# Side-chain swaps in a minibinder against a DUF6046 protein

The target was a DUF6046 domain-containing protein from an unclassified Flammeovirga.

Target sequence: MKYNFNQHNAQSTATTQSIKQVAKKASQLQKIEVFTEELVDNLVFEASDGSERFEFVETPLIDPRRKKHFITTPINSGKHEVVELVNMKSWEIAFKGLFVDSEKHHYPQAMVRSLTAFFEKHKTVKAYHQRLSVLGISEIFLYDLSFTSVLGNNDSQQYALLARSIQSPEITLLEA

Starting binder sequence: SAEELIAAARRMLEEGAPDEDLIAVAAQLYEYARRSGDDEERNQLEFVFFFVLHVLRRRRRQQ

Predicted structure:
């Protein structure tokens, strides 16, 4: 018993130290503010006509990304280039999360059906979350919903929802 | 390795590790998932990451 207990503790201790060392490096690369925001602020979608709201019980990860569209024109016999910004592309946003019914320990069918029905019914929604608000994102177009299967995980469901930001009709740079 | 990280995270969850340790392992799970080139490995890393977040959120609601 002492022999087996000490051997088990030594292996567990070594593994724990390795994880702490790896985790320390990751924390220095830093998403601490992201994790804090994800734990505090809830994500809510509201249909553009106000007819329906969808509130995420557990906030997904929100990964916004934006690209520029530009044109490069060679001049002076190709010795120089002129780079002109054509426009800013809309934000692309990924919402990734997990549905868990931890009380009943079975597949979270109601959560999956609710998100699917909301996605199928509404094309554009108002999205409320601090991370989106900071970037000026208020209306989004939902265009892709996927559910990922992970072997051995039959009482939870991983999901990804993709969206693009849309501009208010009152603010259009191309209408000049 | 990703397999070792996943196993360690699962053990931490079973043993009731403190929030600081769970937050740290969640950050590492996320970074490994971003670098993974294998879909099955990435899906497993992301699953464990979200489960750690679920546990942290549940603890917060119970306080």
């Amino acid at each position: 018993m002492k022999y087996n207990f000490n051997q088990h503790n030594a292996q567990s201790t070594a593994t724990t130290q390795s994880i702490k060392q790896v985790a320390k490096k990751a924390s220095q690369l830093q998403k601490i503010e992201v994790f804090t925001e994800e734990l505090v602020d809830n994500l809510v979608f509201e249909a553009s006509d106000g007819s329906e709201r969808f509130e995420f019980v557990e906030t997904p990860l929100i990964d916004p990304r934006r690209k520029k569209h530009f044109i490069t024109t060679p001049i002076n016999s190709g010795k120089h280039e002129v780079v002109e910004l054509v426009n800013m592309k809309s934000w692309e946003i990924a919402f990734k999360g997990l549905f868990v019914d931890s009380e009943k320990h079975h597949y979270p069918q109601a959560m999956v059906r609710s998100l699917t029905a909301f996605f199928e019914k509404h094309k554009t929604v108002k999205a409320y979350h601090q991370r989106l608000s900071v970037l000026g994102i208020s209306e989004i177009f939902l265009y892709d919903l996927s559910f990922t299967s992970v072997l051995g995980n039959n009482d939870s469901q991983q999901y990804a929802l993709l969206a693009r930001s849309i501009q208010s009709p009152e603010i259009t740079l191309l209408e000049a | 390795s990703a397999e070792e990280l996943i196993a360690a995270a699962r053990r931490m969850l079973e043993e009731g590790a403190p929030d600081e340790d769970l937050i740290a392992v969640a950050a590492q799970l996320y970074e490994y998932a971003r670098r993974s080139g294998d879909d099955e490995e990435r899906n497993q890393l992301e699953f464990v990451f979200f489960f750690v977040l679920h546990v942290l959120r549940r603890r917060r609601r119970q306080q």

Every structure described here, and every gain, loss or tie in binding, was computed rather than measured.

## The third helix and its neighbours

The first variant changed binder Phe50 to Leu, and the predicted verdict was an improved binder. From the third helix, the phenylalanine had touched target Leu61, Lys96, Gly97, Leu98 and Gln158, all in strands. Leucine kept only Gly97 and Leu98, but the binder shifted and gained packing elsewhere: its Tyr30 met target Phe35, its Glu46 met Lys96, and its Phe51 met Val100. The smaller hydrophobic side chain may have let the helix settle better against the strands. This variant became the parent.

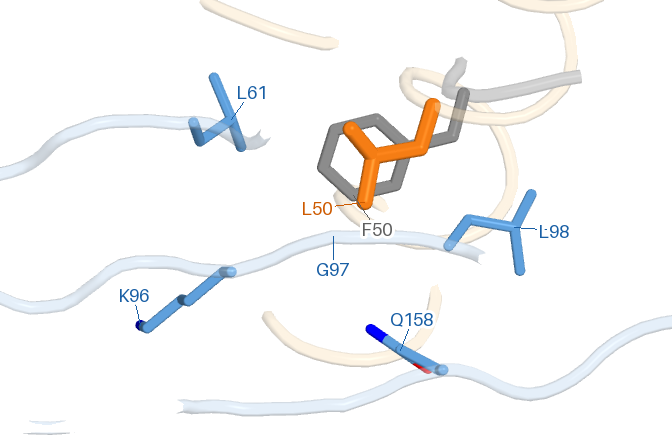
Binder Phe50 (old side chain, gray) to Leu (new, orange), with target Leu61, Lys96, Gly97, Leu98 and Gln158 in blue. In every panel, a dashed line is a polar contact in that particular model; the discussion ignores those that don't recur across predictions.

Once binder Glu31 to Arg and Phe51 to Tyr were both in the sequence, predicted affinity was higher. Glu31 had lacked a steady partner, whereas arginine lay against target Gln30. Tyrosine preserved the ring's packing on target Leu98 and Val100 and added a hydrogen bond to Asp155, a chemistry suited to a hydrophobic patch with a polar rim. As the binder moved, its Arg10 bonded to target Asn153, its Ile23 replaced Tyr30 against target Phe35, and contact with target Ile32 was lost. This comparison could not divide the credit, and both swaps passed into the new parent.

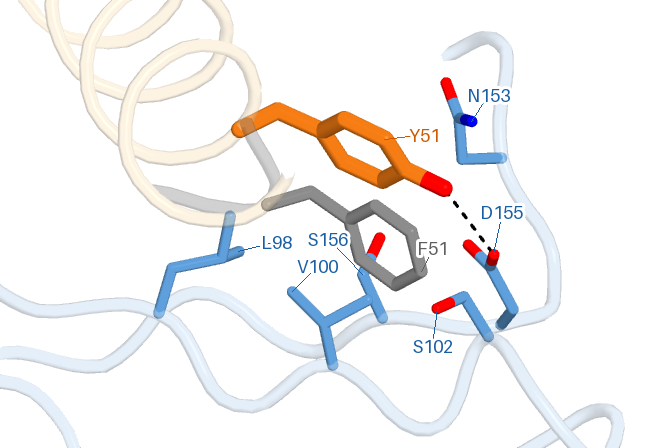
Binder Phe51 to Tyr, with target Leu98, Val100, Asp155 and nearby loop residues.

With binder Leu53 swapped to Arg, modelled binding rose. Leucine had rested on target Phe35 and Leu39; arginine instead made a hydrogen bond to the backbone of target Thr59. Its long, polar-tipped side chain apparently gained more from reaching this loop than it gave up in hydrophobic contact. The swap was carried forward in the parent.

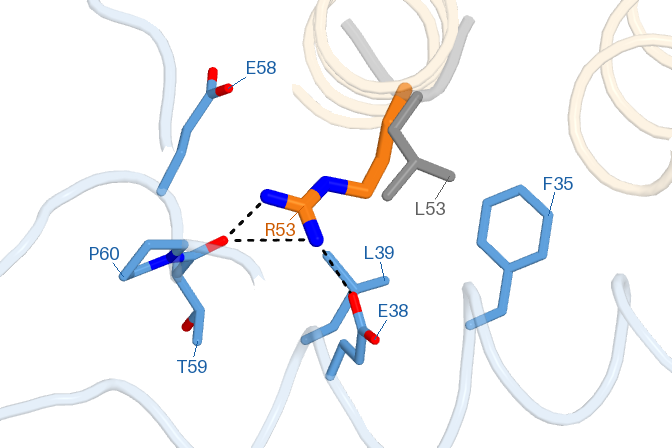
Binder Leu53 to Arg, with target Phe35, Leu39, Glu58 and Thr59.

## Around the edges of the interface

What binder Glu15 to Met produced was essentially unaltered predicted binding. Neither side chain at this first-helix position held a steady contact with the target, so the added hydrophobic surface presumably had nothing to cover. The parent was retained.

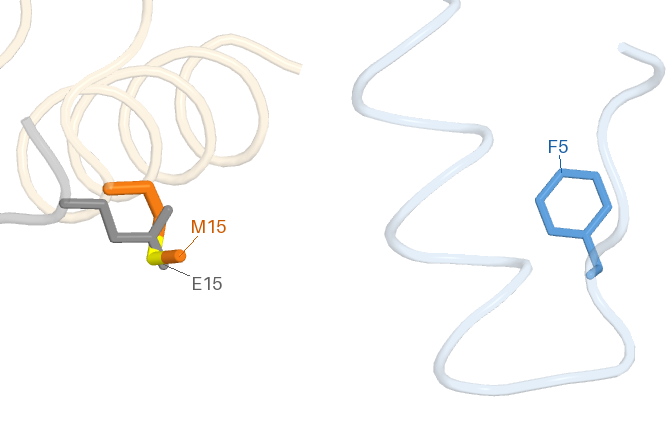
Binder Glu15 to Met, with target Phe5.

Following the binder swaps Val25 to Ile and Phe47 to Tyr, the complex was predicted to be about equally stable. Isoleucine grazed target Ile19 and Ala23, where valine had made no lasting contact. Tyrosine kept the ring against target Leu98, Val150 and Gln158, and traded contact with Asn153 for a hydrogen bond to Ser156. Elsewhere, binder Arg31 picked up packing against target Gln30, while binder Arg10 lost its bond to Asn153. Gains and losses may have cancelled, and neither swap was kept.

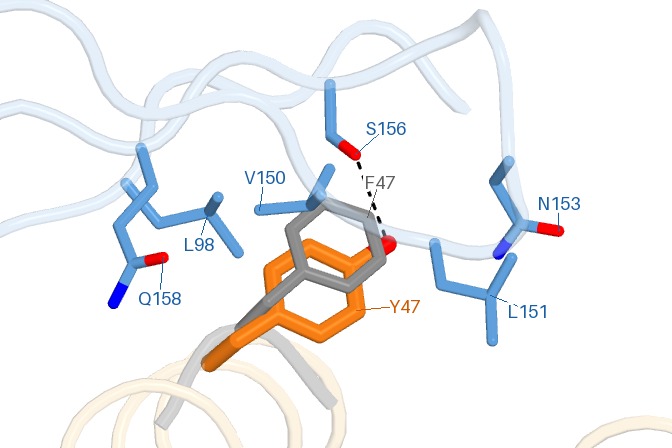
Binder Phe47 to Tyr, with target Leu98, Val150, Asn153, Ser156 and Gln158.

For the variant combining binder Tyr30 to Arg with Arg60 to Lys, the computed verdict was an equivalent binder. Arg30 lay on target Leu61, as tyrosine had, and added a salt bridge to target Glu37. Position 60 had no steady partner either way. In the shifted pose, binder Arg31 paired with target Glu33, binder Ala26 and Arg53 met target Val34 and Phe35, and binder Ala24 left target Ala23. The new salt bridges brought no evident net benefit, perhaps because water competes well for exposed charges. The parent stood.

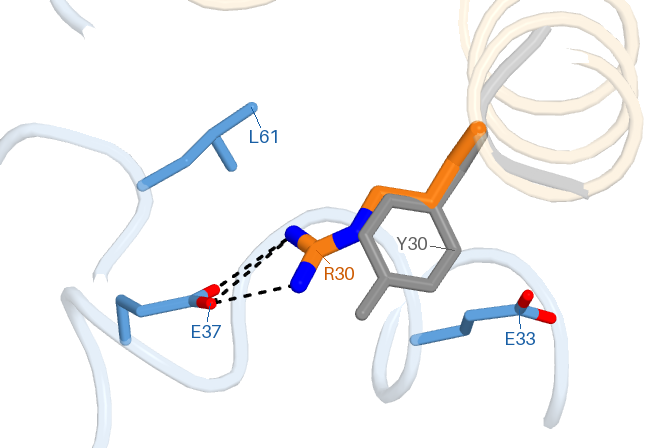
Binder Tyr30 to Arg, with target Glu33, Glu37 and Leu61.

Once binder Arg10 was changed to Met, expected affinity was about the same. Methionine gave up the hydrogen bond to target Asn153 and leaned on target Phe5, while binder Phe47 also lost touch with Asn153. Either those contacts mattered little or the new packing made up for them. The swap was set aside.

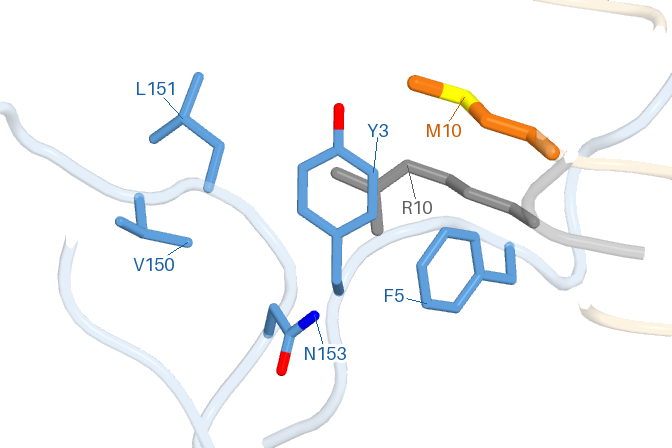
Binder Arg10 to Met, with target Tyr3, Phe5 and Asn153.

With binder Arg11 to Lys in place, predicted binding stayed level. The pose moved, but the swap preserved the positive charge and neither residue engaged the target consistently. The parent kept its arginine.

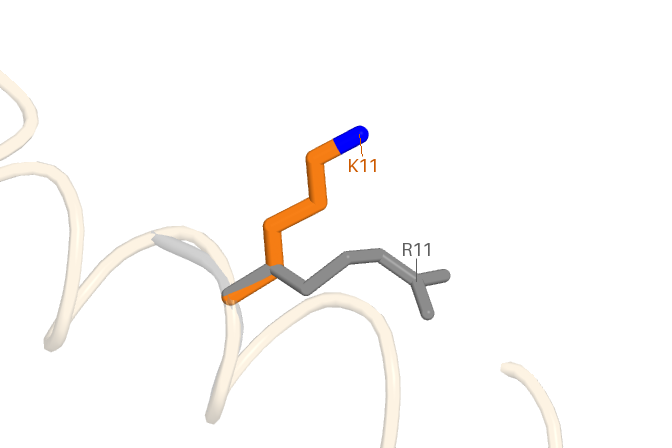
Binder Arg11 to Lys, with the old binder laid onto the new pose and no target residue near enough to draw.

## Along the target's strands and helices

What binder Glu46 to Phe and Arg60 to Trp produced together was far weaker predicted binding. Glutamate had touched target Leu61 and formed a salt bridge with Lys96, although it also sat near the like-charged Asp63. Phenylalanine retained only the Leu61 contact. Tryptophan brought the previously free position 60 against target Lys31 and Ile32. The binder shifted, so that its Leu50 reached target Leu61, its Ala24 left Ala23, and its Asn43 lost a backbone hydrogen bond with Gln158.

Removing the partner of target Lys96 was a plausible cause, but the bulky tryptophan could also have displaced the binder. The two effects were not separated, and both swaps were dropped.

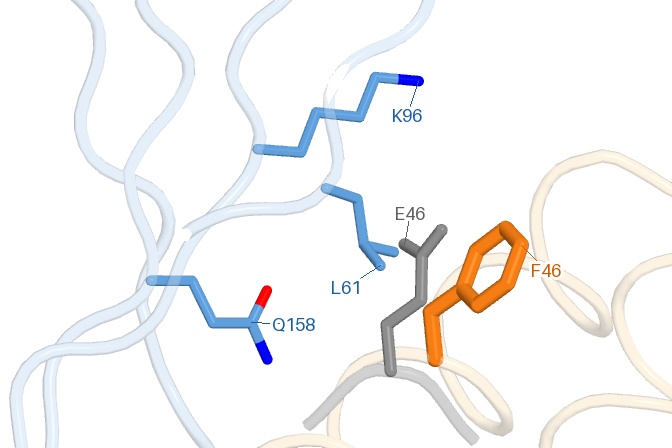
Binder Glu46 to Phe, with target Leu61, Lys96 and Gln158.

Following binder Phe47 to Tyr on its own, the modelled complex was about as stable as the parent's. The ring again stayed on target Leu98, Val150 and Gln158 and gained a hydrogen bond to Ser156, while target Asn153 lost both the ring contact and its bond from binder Arg10. The hydroxyl thus seemed to exchange one interaction for another, even without the swap at position 25. Phe47 remained.

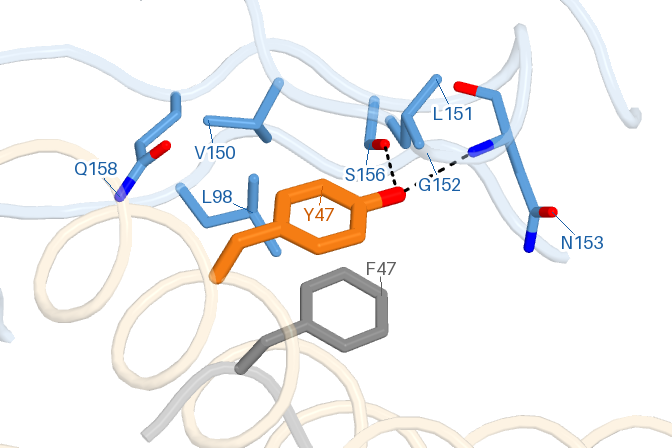
Binder Phe47 to Tyr alone, with target Leu98, Val150, Asn153, Ser156 and Gln158.

The variant changing binder Ala27 to Asn was predicted to be an equivalent binder. From the second helix, alanine had only brushed target Gln30, and asparagine made similarly faint contact with Gln30, Lys31 and Val34. Its amide found no steady hydrogen bond to the target, and the swap was not adopted.

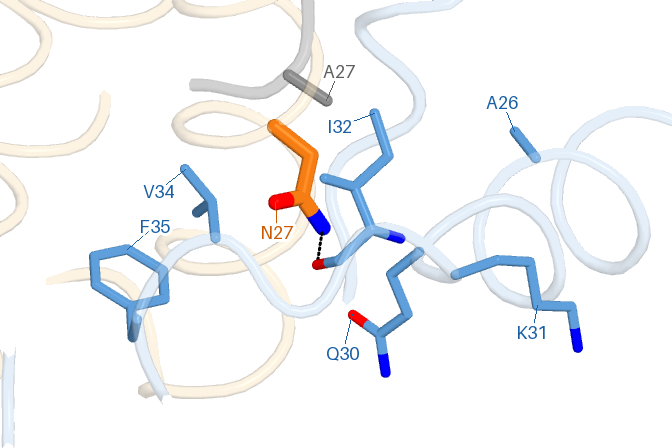
Binder Ala27 to Asn, with target Gln30, Lys31 and Val34.

Once binder Asn43 to Ser was in the sequence, computed affinity was essentially unchanged. The backbone hydrogen bond with target Gln158 survived, serine added its own bond to that residue, and binder Arg11 bonded to target Ser12. Such bonds replace ones made with water, which may explain the lack of benefit. The parent kept Asn43.

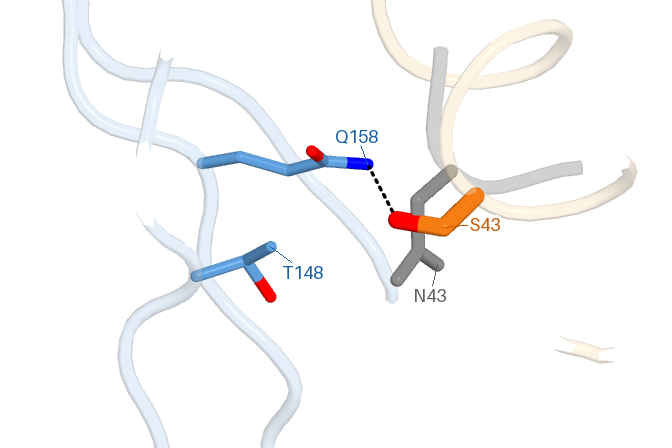
Binder Asn43 to Ser, with target Thr148 and Gln158.

With binder Ala27 changed to Arg, modelled binding held level. In place of alanine's glancing contact with target Gln30, the long side chain lay against target Phe35, and the pose shifted. Alanine, asparagine and arginine had all fared alike, suggesting a tolerant position. The parent was left as it was.

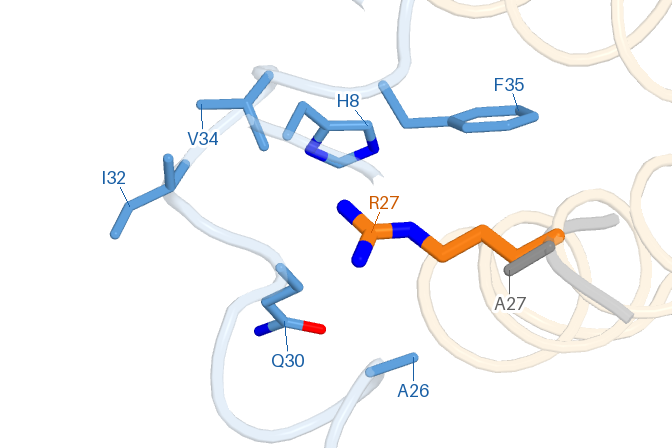
Binder Ala27 to Arg, with target Gln30, Ile32, Val34 and Phe35.

## The central patch and the first helix

What the reversal of binder Tyr51 to Phe produced was weaker predicted binding. Tyrosine had contacted target Leu98, Val100, Asp155 and Ser156, with a hydrogen bond to Asp155; phenylalanine touched only Leu98. Binder Arg10 also lost its bond to target Asn153, but other variants had shed that bond without net cost. This single swap isolated the value of the hydroxyl, which probably held the ring in place by bonding to Asp155. Tyr51 stayed in the parent.

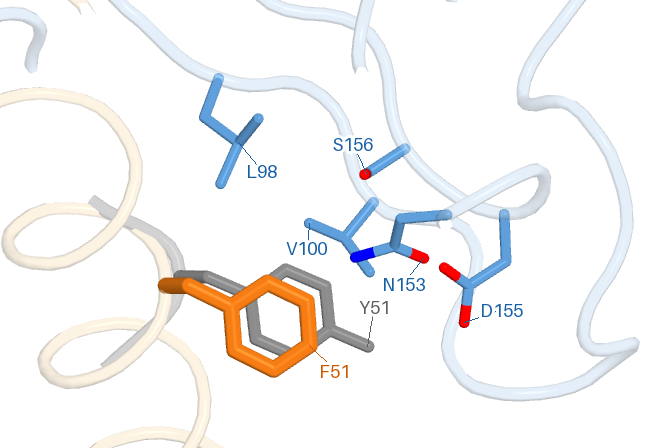
Binder Tyr51 to Phe, with target Leu98, Val100, Asp155 and Ser156.

Following binder Ala8 to Asn, the complex was computed to be about equally stable. Neither residue had a steady target partner from this site on the first helix. The pose shifted, bringing binder Arg53 against target Leu39 and parting binder Ala24 from target Ala23. The swap was not carried forward.

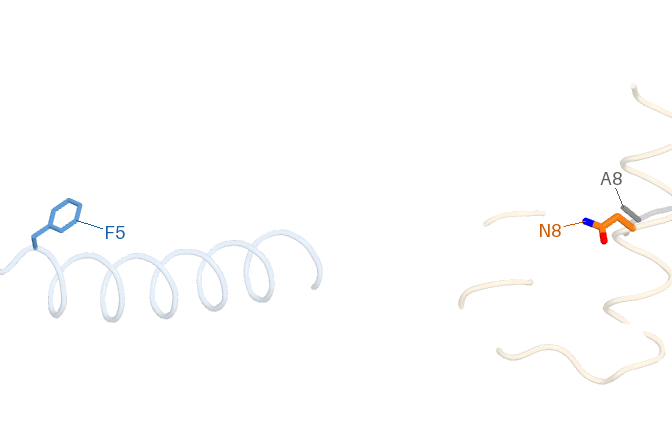
Binder Ala8 to Asn, with target Phe5.

For the variant changing binder Leu50 to Lys, the predicted verdict was a severely impaired binder. Leucine had nestled against target Gly97 and Leu98, but the lysine variant could not be placed reliably on the target, so there were no new contacts to interpret. A likely reason was the cost of burying a charge on a nonpolar patch close to the like-charged target Lys96. The swap was rejected.

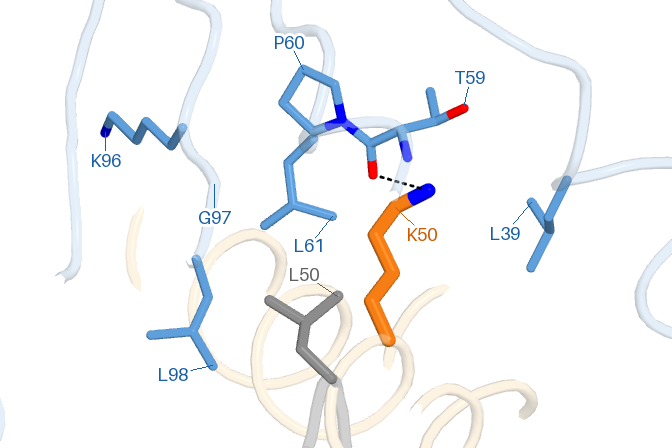
Binder Leu50 to Lys, with target Leu61, Lys96, Gly97 and Leu98.

## The interface as a whole

The best design carried Glu31 to Arg, Phe50 to Leu, Phe51 to Tyr and Leu53 to Arg. It was predicted to bind far better than the starting design, and its interface was modelled with confidence.

Final binder sequence: SAEELIAAARRMLEEGAPDEDLIAVAAQLYRYARRSGDDEERNQLEFVFLYVRHVLRRRRRQQ

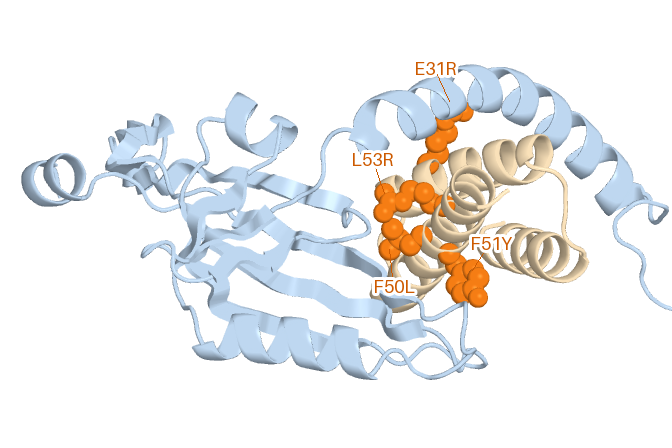
The final complex, with the target pale blue, the binder pale orange and the side chains that differ from the start as orange spheres.

The predictions favored a binder whose third helix covered the strands around target Leu98 with hydrophobic side chains and met the adjoining loops with polar groups. Binder position 50 did best with leucine, less well with phenylalanine and very poorly with lysine. Position 51 preferred tyrosine, bonded to target Asp155, and position 53 preferred arginine, reaching the backbone of target Thr59. Position 47 accepted either phenylalanine or tyrosine. Binder Phe49 on target Leu61, and binder His54 bonded to target Glu58 and Ser102, also belonged to this interface but were never varied, and the contribution of binder Arg31 was never isolated.

The predictions argued against placing a positive charge at binder position 50, removing the hydroxyl of Tyr51, or putting large aromatic residues at positions 46 and 60 together, which sacrificed the salt bridge to target Lys96. Swaps on the first helix and at position 27 made little difference, and extra polar contacts around the edges did not by themselves raise predicted affinity.